Biochemist: The target is a bacterial HTH cro/C1-type domain-containing protein, or possibly one domain of it.

Its sequence is: MPFYSAFTASGYLINNLQSLLDQKDISSFGLSKLACLSPTTTRKICSDSSYIPSPDVLEKICLSLEVTPGDVLGIKSTMELTVAVGSGVFSG

The starting design is an 89-residue helical minibinder: DKDEERRRRFFLMTLEYLLDLLDEPLDEAERAPSISPEAIEALRRFIEEVRRFLNQFAAYGESEALERFRERFRELQRRFEELERRARQ

Modelled complex:
Amino acid sequence: MPFYSAFTASGYLINNLQSLLDQKDISSFGLSKLACLSPTTTRKICSDSSYIPSPDVLEKICLSLEVTPGDVLGIKSTMELTVAVGSGVFSG
Amino acid sequence: DKDEERRRRFFLMTLEYLLDLLDEPLDEAERAPSISPEAIEALRRFIEEVRRFLNQFAAYGESEALERFRERFRELQRRFEELERRARQ
Repeated sequence: MPFYSAFTASGYLINNLQSLLDQKDISSFGLSKLACLSPTTTRKICSDSSYIPSPDVLEKICLSLEVTPGDVLGIKSTMELTVAVGSGVFSG
Repeated sequence: DKDEERRRRFFLMTLEYLLDLLDEPLDEAERAPSISPEAIEALRRFIEEVRRFLNQFAAYGESEALERFRERFRELQRRFEELERRARQ
């Protein structure tokens, strides 16, 4: 049995805010009004999933959207191929 | 001040979640036969974000809960430093 290891140590701590807003049909500007945050702040969080909001901002988001920190924060799996040495892959 | 107590509880809950969340990828990395440099960097960034949350929480005052989180965080840091050392070999 060949050893295949797609294992990674996981990935980056990320925010899933854009996905949450899409599910709720709320724009980043709309969230800024609901949560009393600057539109620049909400747009940055939505446009950069690697940007982790401060605890204060996270609380405001969670209260406004009625979600938990675990709904907003998560881990993005890295692409995790352990390279198997061989003559290239030609599955095309 | 009731609002401040609610914020402290939210902070404690969030810190507990983040520390739990970090524990699993560390455990997986410790078990892996090899660890990519990208995985090490991802863990490093994760640990730095947790440190930022701890530091911001400390600004709200010292407590037994904060000290317990600091101890837990130090242990996670030592585990990560061992992973870094292993990855260089």

What is the site like?

Structural biologist: It combines hydrophobic target residues from helices, including Pro55, Leu58 and Pro69, with Tyr12, Leu13 and Ile75 from strands. Target Asp56 and Glu59 add negative charge. Every structure and outcome here is a computed prediction, untested by experiment.

Biochemist: Each variant is compared with the parent, the best design so far. What does replacing binder phenylalanine 53 with methionine do?

Structural biologist: Phe53, in the second helix, rests on target Ile52, Pro55 and Leu58. Predicted binding is greatly reduced, with no reliable placement of the binder. A flexible chain probably covers this patch less well than a ring.

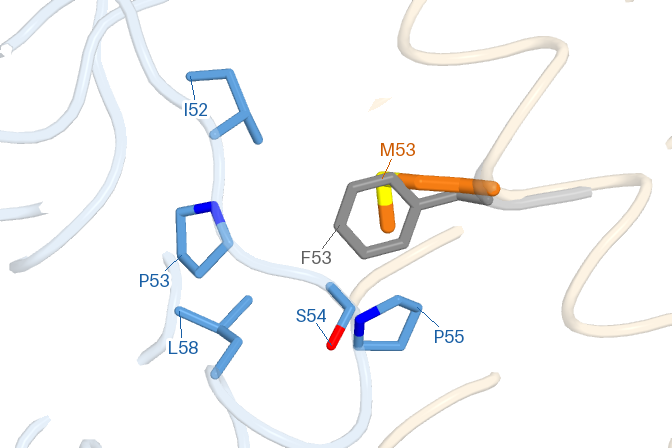
Phenylalanine 53 to methionine, with the old side chain gray, the new one orange, and target residues including Ile52, Pro55 and Leu58 blue. Throughout, dashed lines are the polar contacts of just the one model drawn; the text counts only contacts that most of the models share.

Biochemist: And phenylalanine 53 to glutamine?

Structural biologist: This removes the same ring from the same patch, and is predicted to impair binding severely. The binding geometry is uncertain, but a polar amide likely suits those nonpolar neighbors poorly.

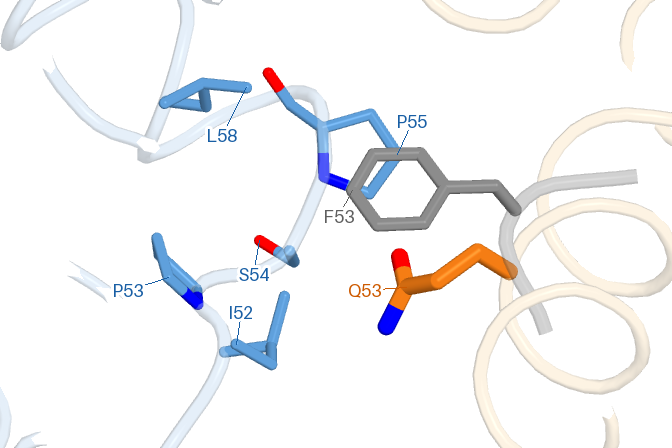
Phenylalanine 53 to glutamine, near target Ile52, Pro55 and Leu58.

Biochemist: What about alanine 29 to tyrosine?

Structural biologist: Ala29, in the first helix, just brushes target Ala9. The replacement is predicted to be very harmful. No dependable complex emerges, perhaps because there is too little room for a ring.

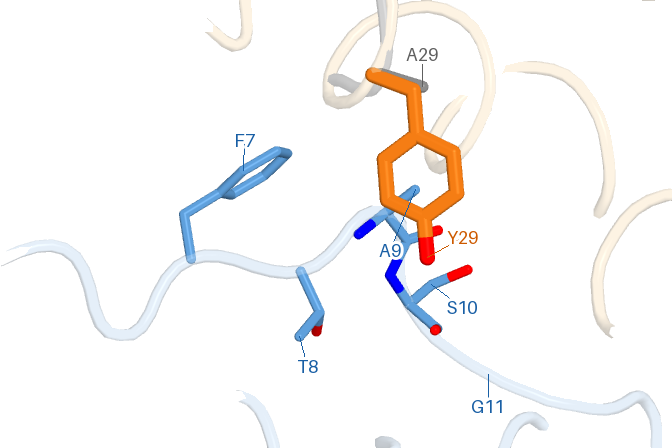
Alanine 29 to tyrosine, beside target Thr8, Ala9 and Ser10.

Biochemist: How does leucine 21 to isoleucine fare?

Structural biologist: Leu21, also in the first helix, lies against target Ile75. Predicted binding is reduced, and the binder's position becomes unclear. Branching closer to the backbone may spoil the fit or weaken the helix.

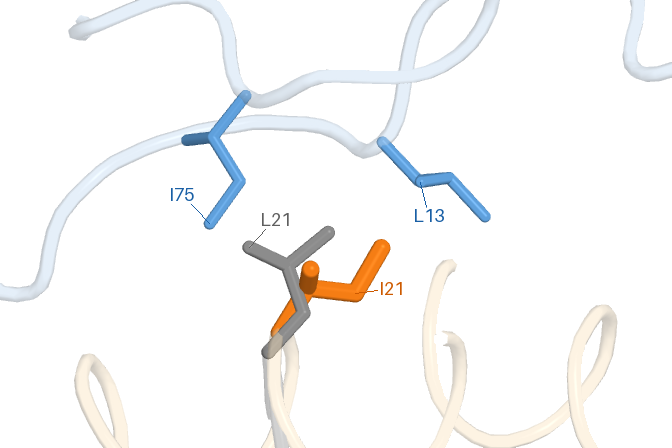
Leucine 21 to isoleucine, with target Leu13 and Ile75.

Biochemist: What of arginine 45 to tyrosine with phenylalanine 46 to isoleucine?

Structural biologist: In the second helix, Arg45 leans on target Tyr12, while Phe46 covers target Leu13 and Ile75. The pair is predicted to diminish binding, leaving no trustworthy contacts. Losing the Phe46 ring may matter, but either replacement could be responsible.

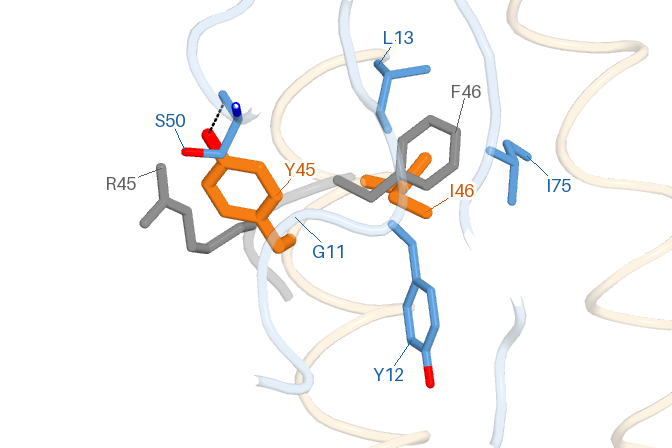
Arginine 45 to tyrosine and phenylalanine 46 to isoleucine, with target Tyr12, Leu13 and Ile75.

Biochemist: And serine 34 to arginine with alanine 42 to asparagine?

Structural biologist: Ser34, in a loop, has no stable target contact, and Ala42, in the second helix, meets target Tyr12. This variant is predicted to improve binding and becomes the parent. Arg34 grazes target Thr8, while Asn42 stays against Tyr12. The longer side chains may add a little contact, though their contributions cannot be separated.

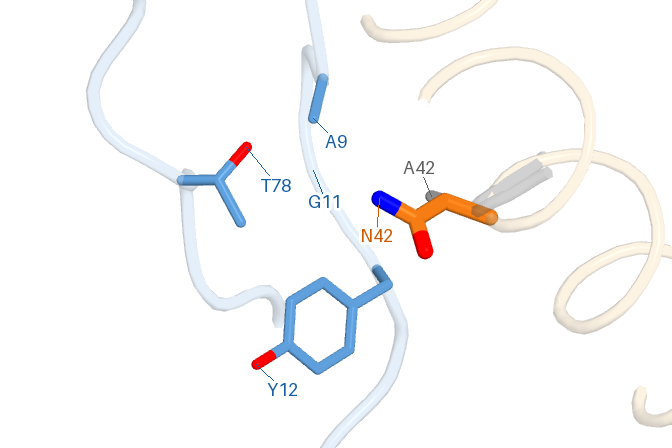
Alanine 42 to asparagine, near target Ala9, Gly11, Tyr12 and Thr78.

Biochemist: What happens with phenylalanine 46 to tyrosine and arginine 52 to glutamate?

Structural biologist: Phe46 sits on target Leu13 and Ile75, and binder Arg52 hydrogen-bonds to the backbone of target Ile52. Predicted binding falls sharply, without a credible bound arrangement. Burying a hydroxyl or reversing a charge could each explain it.

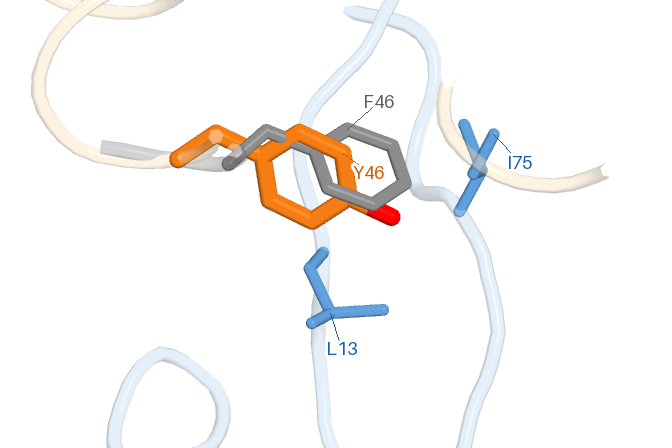
Phenylalanine 46 to tyrosine, with target Leu13 and Ile75.

Biochemist: How about proline 25 to valine with glutamate 28 to alanine?

Structural biologist: In the first helix, Pro25 contacts target Ile75, while Glu28 has no lasting target partner. Together the replacements are predicted to diminish binding greatly. The binder cannot be placed with confidence; possibly proline shapes this stretch, though its role is not isolated.

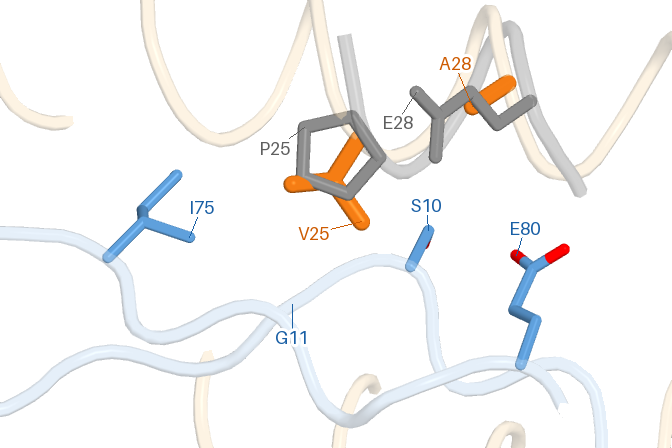
Proline 25 to valine and glutamate 28 to alanine, near target Ser10, Gly11, Ile75 and Glu80.

Biochemist: And arginine 52 to tyrosine alone?

Structural biologist: Arg52, in the second helix, makes that backbone hydrogen bond to target Ile52. The replacement is predicted to be highly harmful. The binder shifts, and Tyr52 settles against target Phe3. Trading a flexible cation for a ring may favor a poorer arrangement.

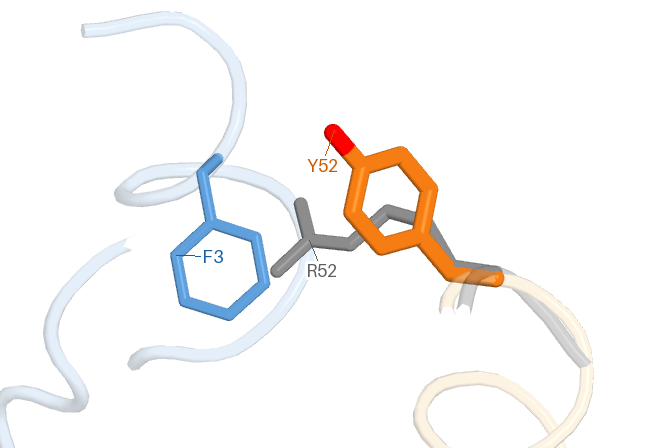
Arginine 52 to tyrosine, with target Phe3.

Biochemist: What do glutamate 49 to aspartate and glutamine 56 to methionine do?

Structural biologist: Along the second helix, Glu49 lies on target Leu13 and Ile52, and Gln56 on target Pro55. Predicted binding is much reduced, and the binder moves. Asp49 hydrogen-bonds to the target backbone from Ser10 through Leu13, and Met56 meets target Phe7, Ser54 and Pro55. However, binder Tyr17 loses target Leu73, and binder Pro25 trades target Ile75 for Leu81. The new bonds apparently do not compensate for the displacement.

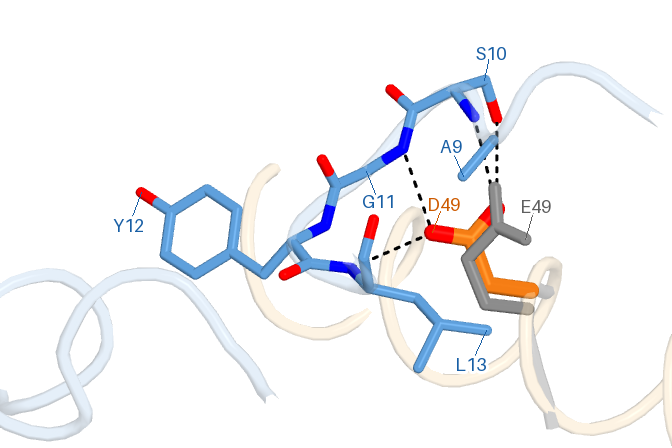
Glutamate 49 to aspartate, with target Ala9 through Leu13.

Biochemist: What about methionine 13 to glutamate with glutamate 64 to proline?

Structural biologist: Met13, in the first helix, touches target Pro69; Glu64, in the third, has no consistent target contact. The pair is predicted to boost binding greatly, and both are carried forward. Neither new residue steadily touches the target, so contacts do not explain the gain. An effect on the binder's own fold is possible.

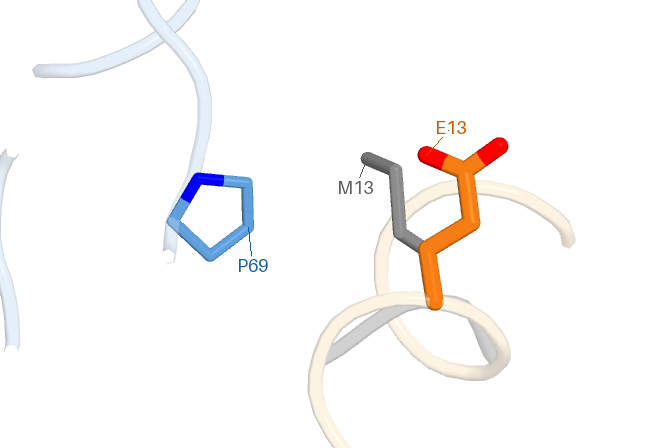
Methionine 13 to glutamate, with target Pro69.

Biochemist: And arginine 52 to lysine?

Structural biologist: In this parent, Arg52 only skims target Ile52 through Pro55. Lysine is predicted to be helpful and joins the parent. It lightly touches Pro55, while binder Phe11 gains contact with target Glu59. A slimmer side chain may let the binder settle while preserving positive charge near an acidic surface.

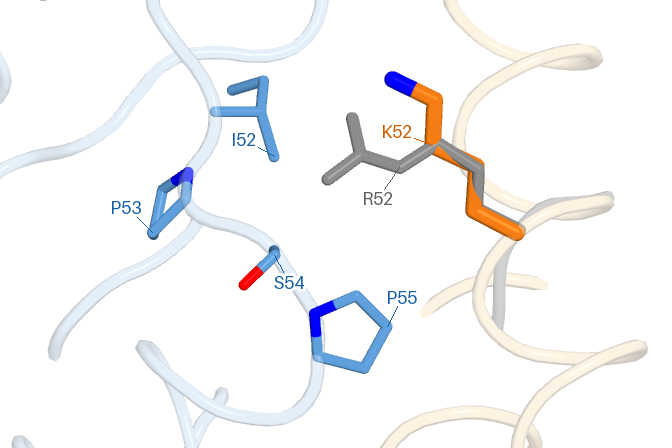
Arginine 52 to lysine, beside target Ile52 through Pro55.

Biochemist: How do tyrosine 17 to histidine and glutamate 49 to valine fare?

Structural biologist: Tyr17, in the first helix, covers target Gly70 and Leu73 and hydrogen-bonds to the latter's backbone. Glu49 contacts target Leu13 and Ile52. The variant is predicted to impair binding. His17 keeps the bond but loses the Leu73 packing, while Val49 retains both partners. Binder Leu18 gains Leu73, and binder Phe46 loses target Ile75. Poorer aromatic packing may be the cost, through either replacement.

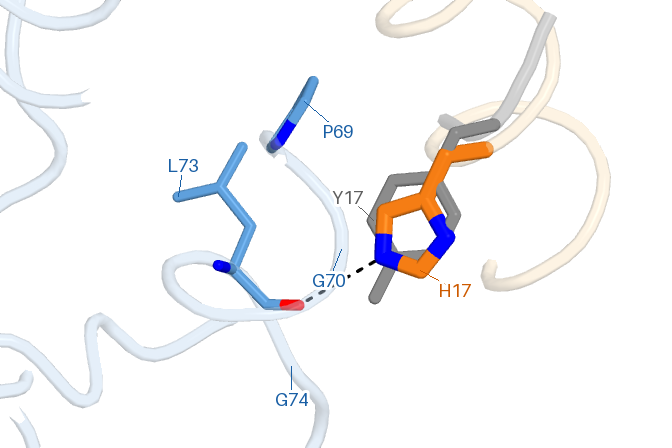
Tyrosine 17 to histidine, with target Gly70 and Leu73.

Biochemist: What of proline 25 to glutamine with lysine 52 to methionine?

Structural biologist: Pro25 rests on target Ile75, and Lys52 brushes target Pro55. Predicted binding drops steeply. Gln25 keeps Ile75 and hydrogen-bonds to the backbone of target Gly11, but Met52 has no stable contact, and binder Leu21 loses target Gly74. Losing proline's rigidity or lysine's charge could outweigh the added bond.

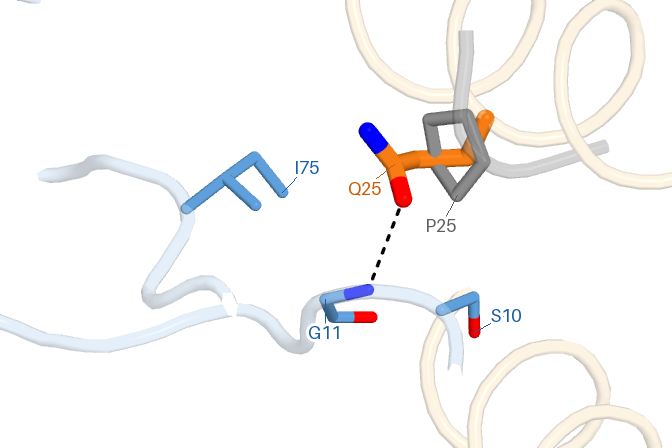
Proline 25 to glutamine, near target Ser10, Gly11 and Ile75.

Biochemist: And tyrosine 17 to histidine with alanine 29 to valine?

Structural biologist: Tyr17 engages target Gly70 and Leu73, while Ala29 now lacks a steady contact. This combination is predicted to be harmful. His17 again keeps the backbone bond without the Leu73 packing, and Val29 grazes target Thr8 and Ser10. Binder Asn42 switches its hydrogen bond to the Ser10 backbone, and binder Arg6 loses target Leu63. The smaller ring or crowding by valine may contribute.

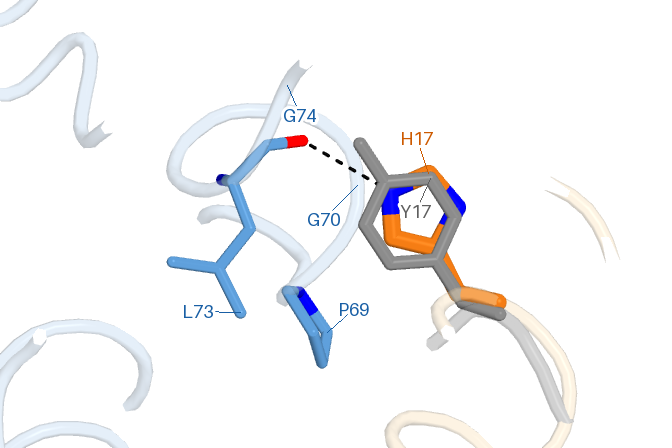
Tyrosine 17 to histidine, beside target Pro69, Gly70 and Leu73.

Biochemist: What happens with threonine 14 to valine and phenylalanine 53 to tyrosine?

Structural biologist: Thr14, in the first helix, touches target Pro69, and Phe53 sits on target Pro55 and Leu58. Predicted binding is reduced. Those contacts persist, Val14 adds Leu58, and Tyr53 hydrogen-bonds to the backbone of target Pro53, though binder Arg6 loses target Leu63. The contacts give no clear explanation; burying the hydroxyl may cost more than its bond returns.

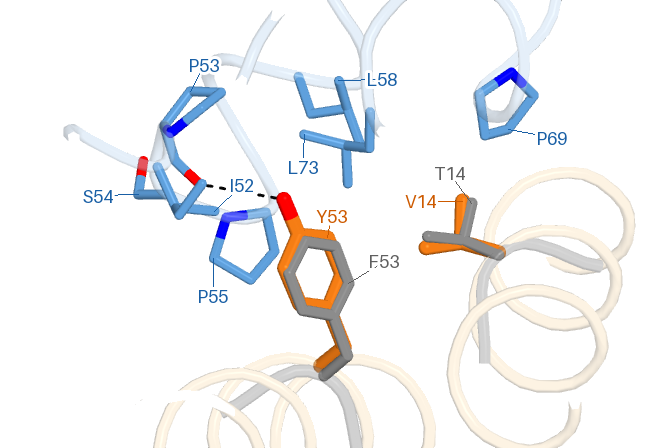
Threonine 14 to valine and phenylalanine 53 to tyrosine, with target Pro53, Pro55, Leu58 and Pro69.

Biochemist: How about tyrosine 17 to histidine with phenylalanine 46 to tryptophan?

Structural biologist: Tyr17 lies on target Gly70 and Leu73, and Phe46 bridges target Leu13 and Ile75. The pair is predicted to impair binding strongly. His17 preserves tyrosine's contacts, but Trp46 exchanges Ile75 for target Tyr12. Binder Phe11 loses target Glu59, and binder Asn42 its bond to target Ser10. The bulkier ring may disturb the fit, although histidine could share the blame.

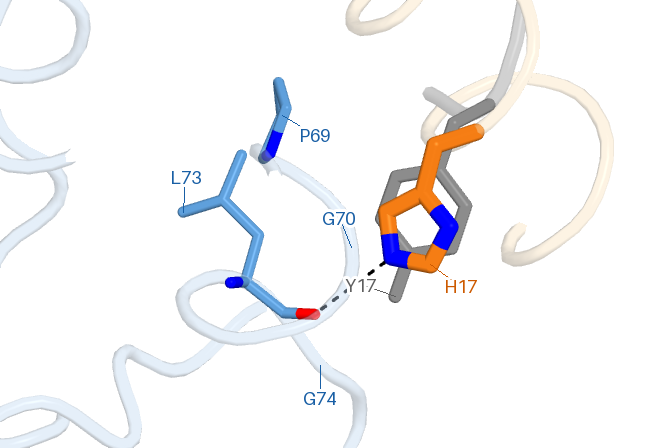
Tyrosine 17 to histidine, near target Gly70, Leu73 and Gly74.

Biochemist: Which design comes out best overall?

Structural biologist: The one combining methionine 13 to glutamate, serine 34 to arginine, alanine 42 to asparagine, arginine 52 to lysine and glutamate 64 to proline. Its predicted binding is greatly improved over the start, and its interface is modelled with confidence.

Its sequence is: DKDEERRRRFFLETLEYLLDLLDEPLDEAERAPRISPEAIENLRRFIEEVRKFLNQFAAYGESPALERFRERFRELQRRFEELERRARQ

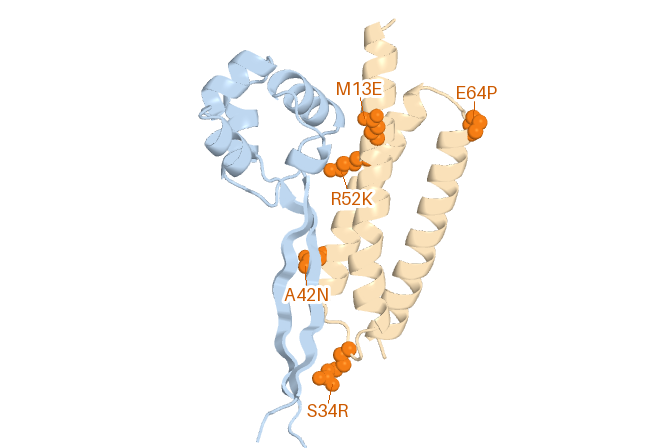
The final complex, with the target pale blue, the binder pale orange, and side chains that differ from the start as orange spheres.

Biochemist: So what does this target want from a binder?

Structural biologist: The predictions favor a largely hydrophobic face on two helices. On the first, Phe10 covers target Leu58, Glu59, Cys62 and Pro69, Phe11 meets target Pro55, and Arg7 forms salt bridges with target Asp56 and Glu59. Those positions are never varied. Tyr17 both packs against and hydrogen-bonds to target Leu73, while Leu21 and Pro25 hold target Ile75.

On the second helix, they favor phenylalanine at 46, over target Leu13 and Ile75, and at 53, over target Pro55 and Leu58. Asn42 supplies an amide for target Ser10, and position 52 seems to prefer a positive charge, especially lysine.

They argue against methionine or glutamine at binder position 53, isoleucine at 21, and tyrosine at 29 or 52. Histidine at 17 and replacements at 25, 46 or 49 also look unfavorable, though only paired replacements support that. Extra hydrogen bonds guarantee nothing: the predicted gains come from changes at or beyond the interface's edge that leave its hydrophobic center in place.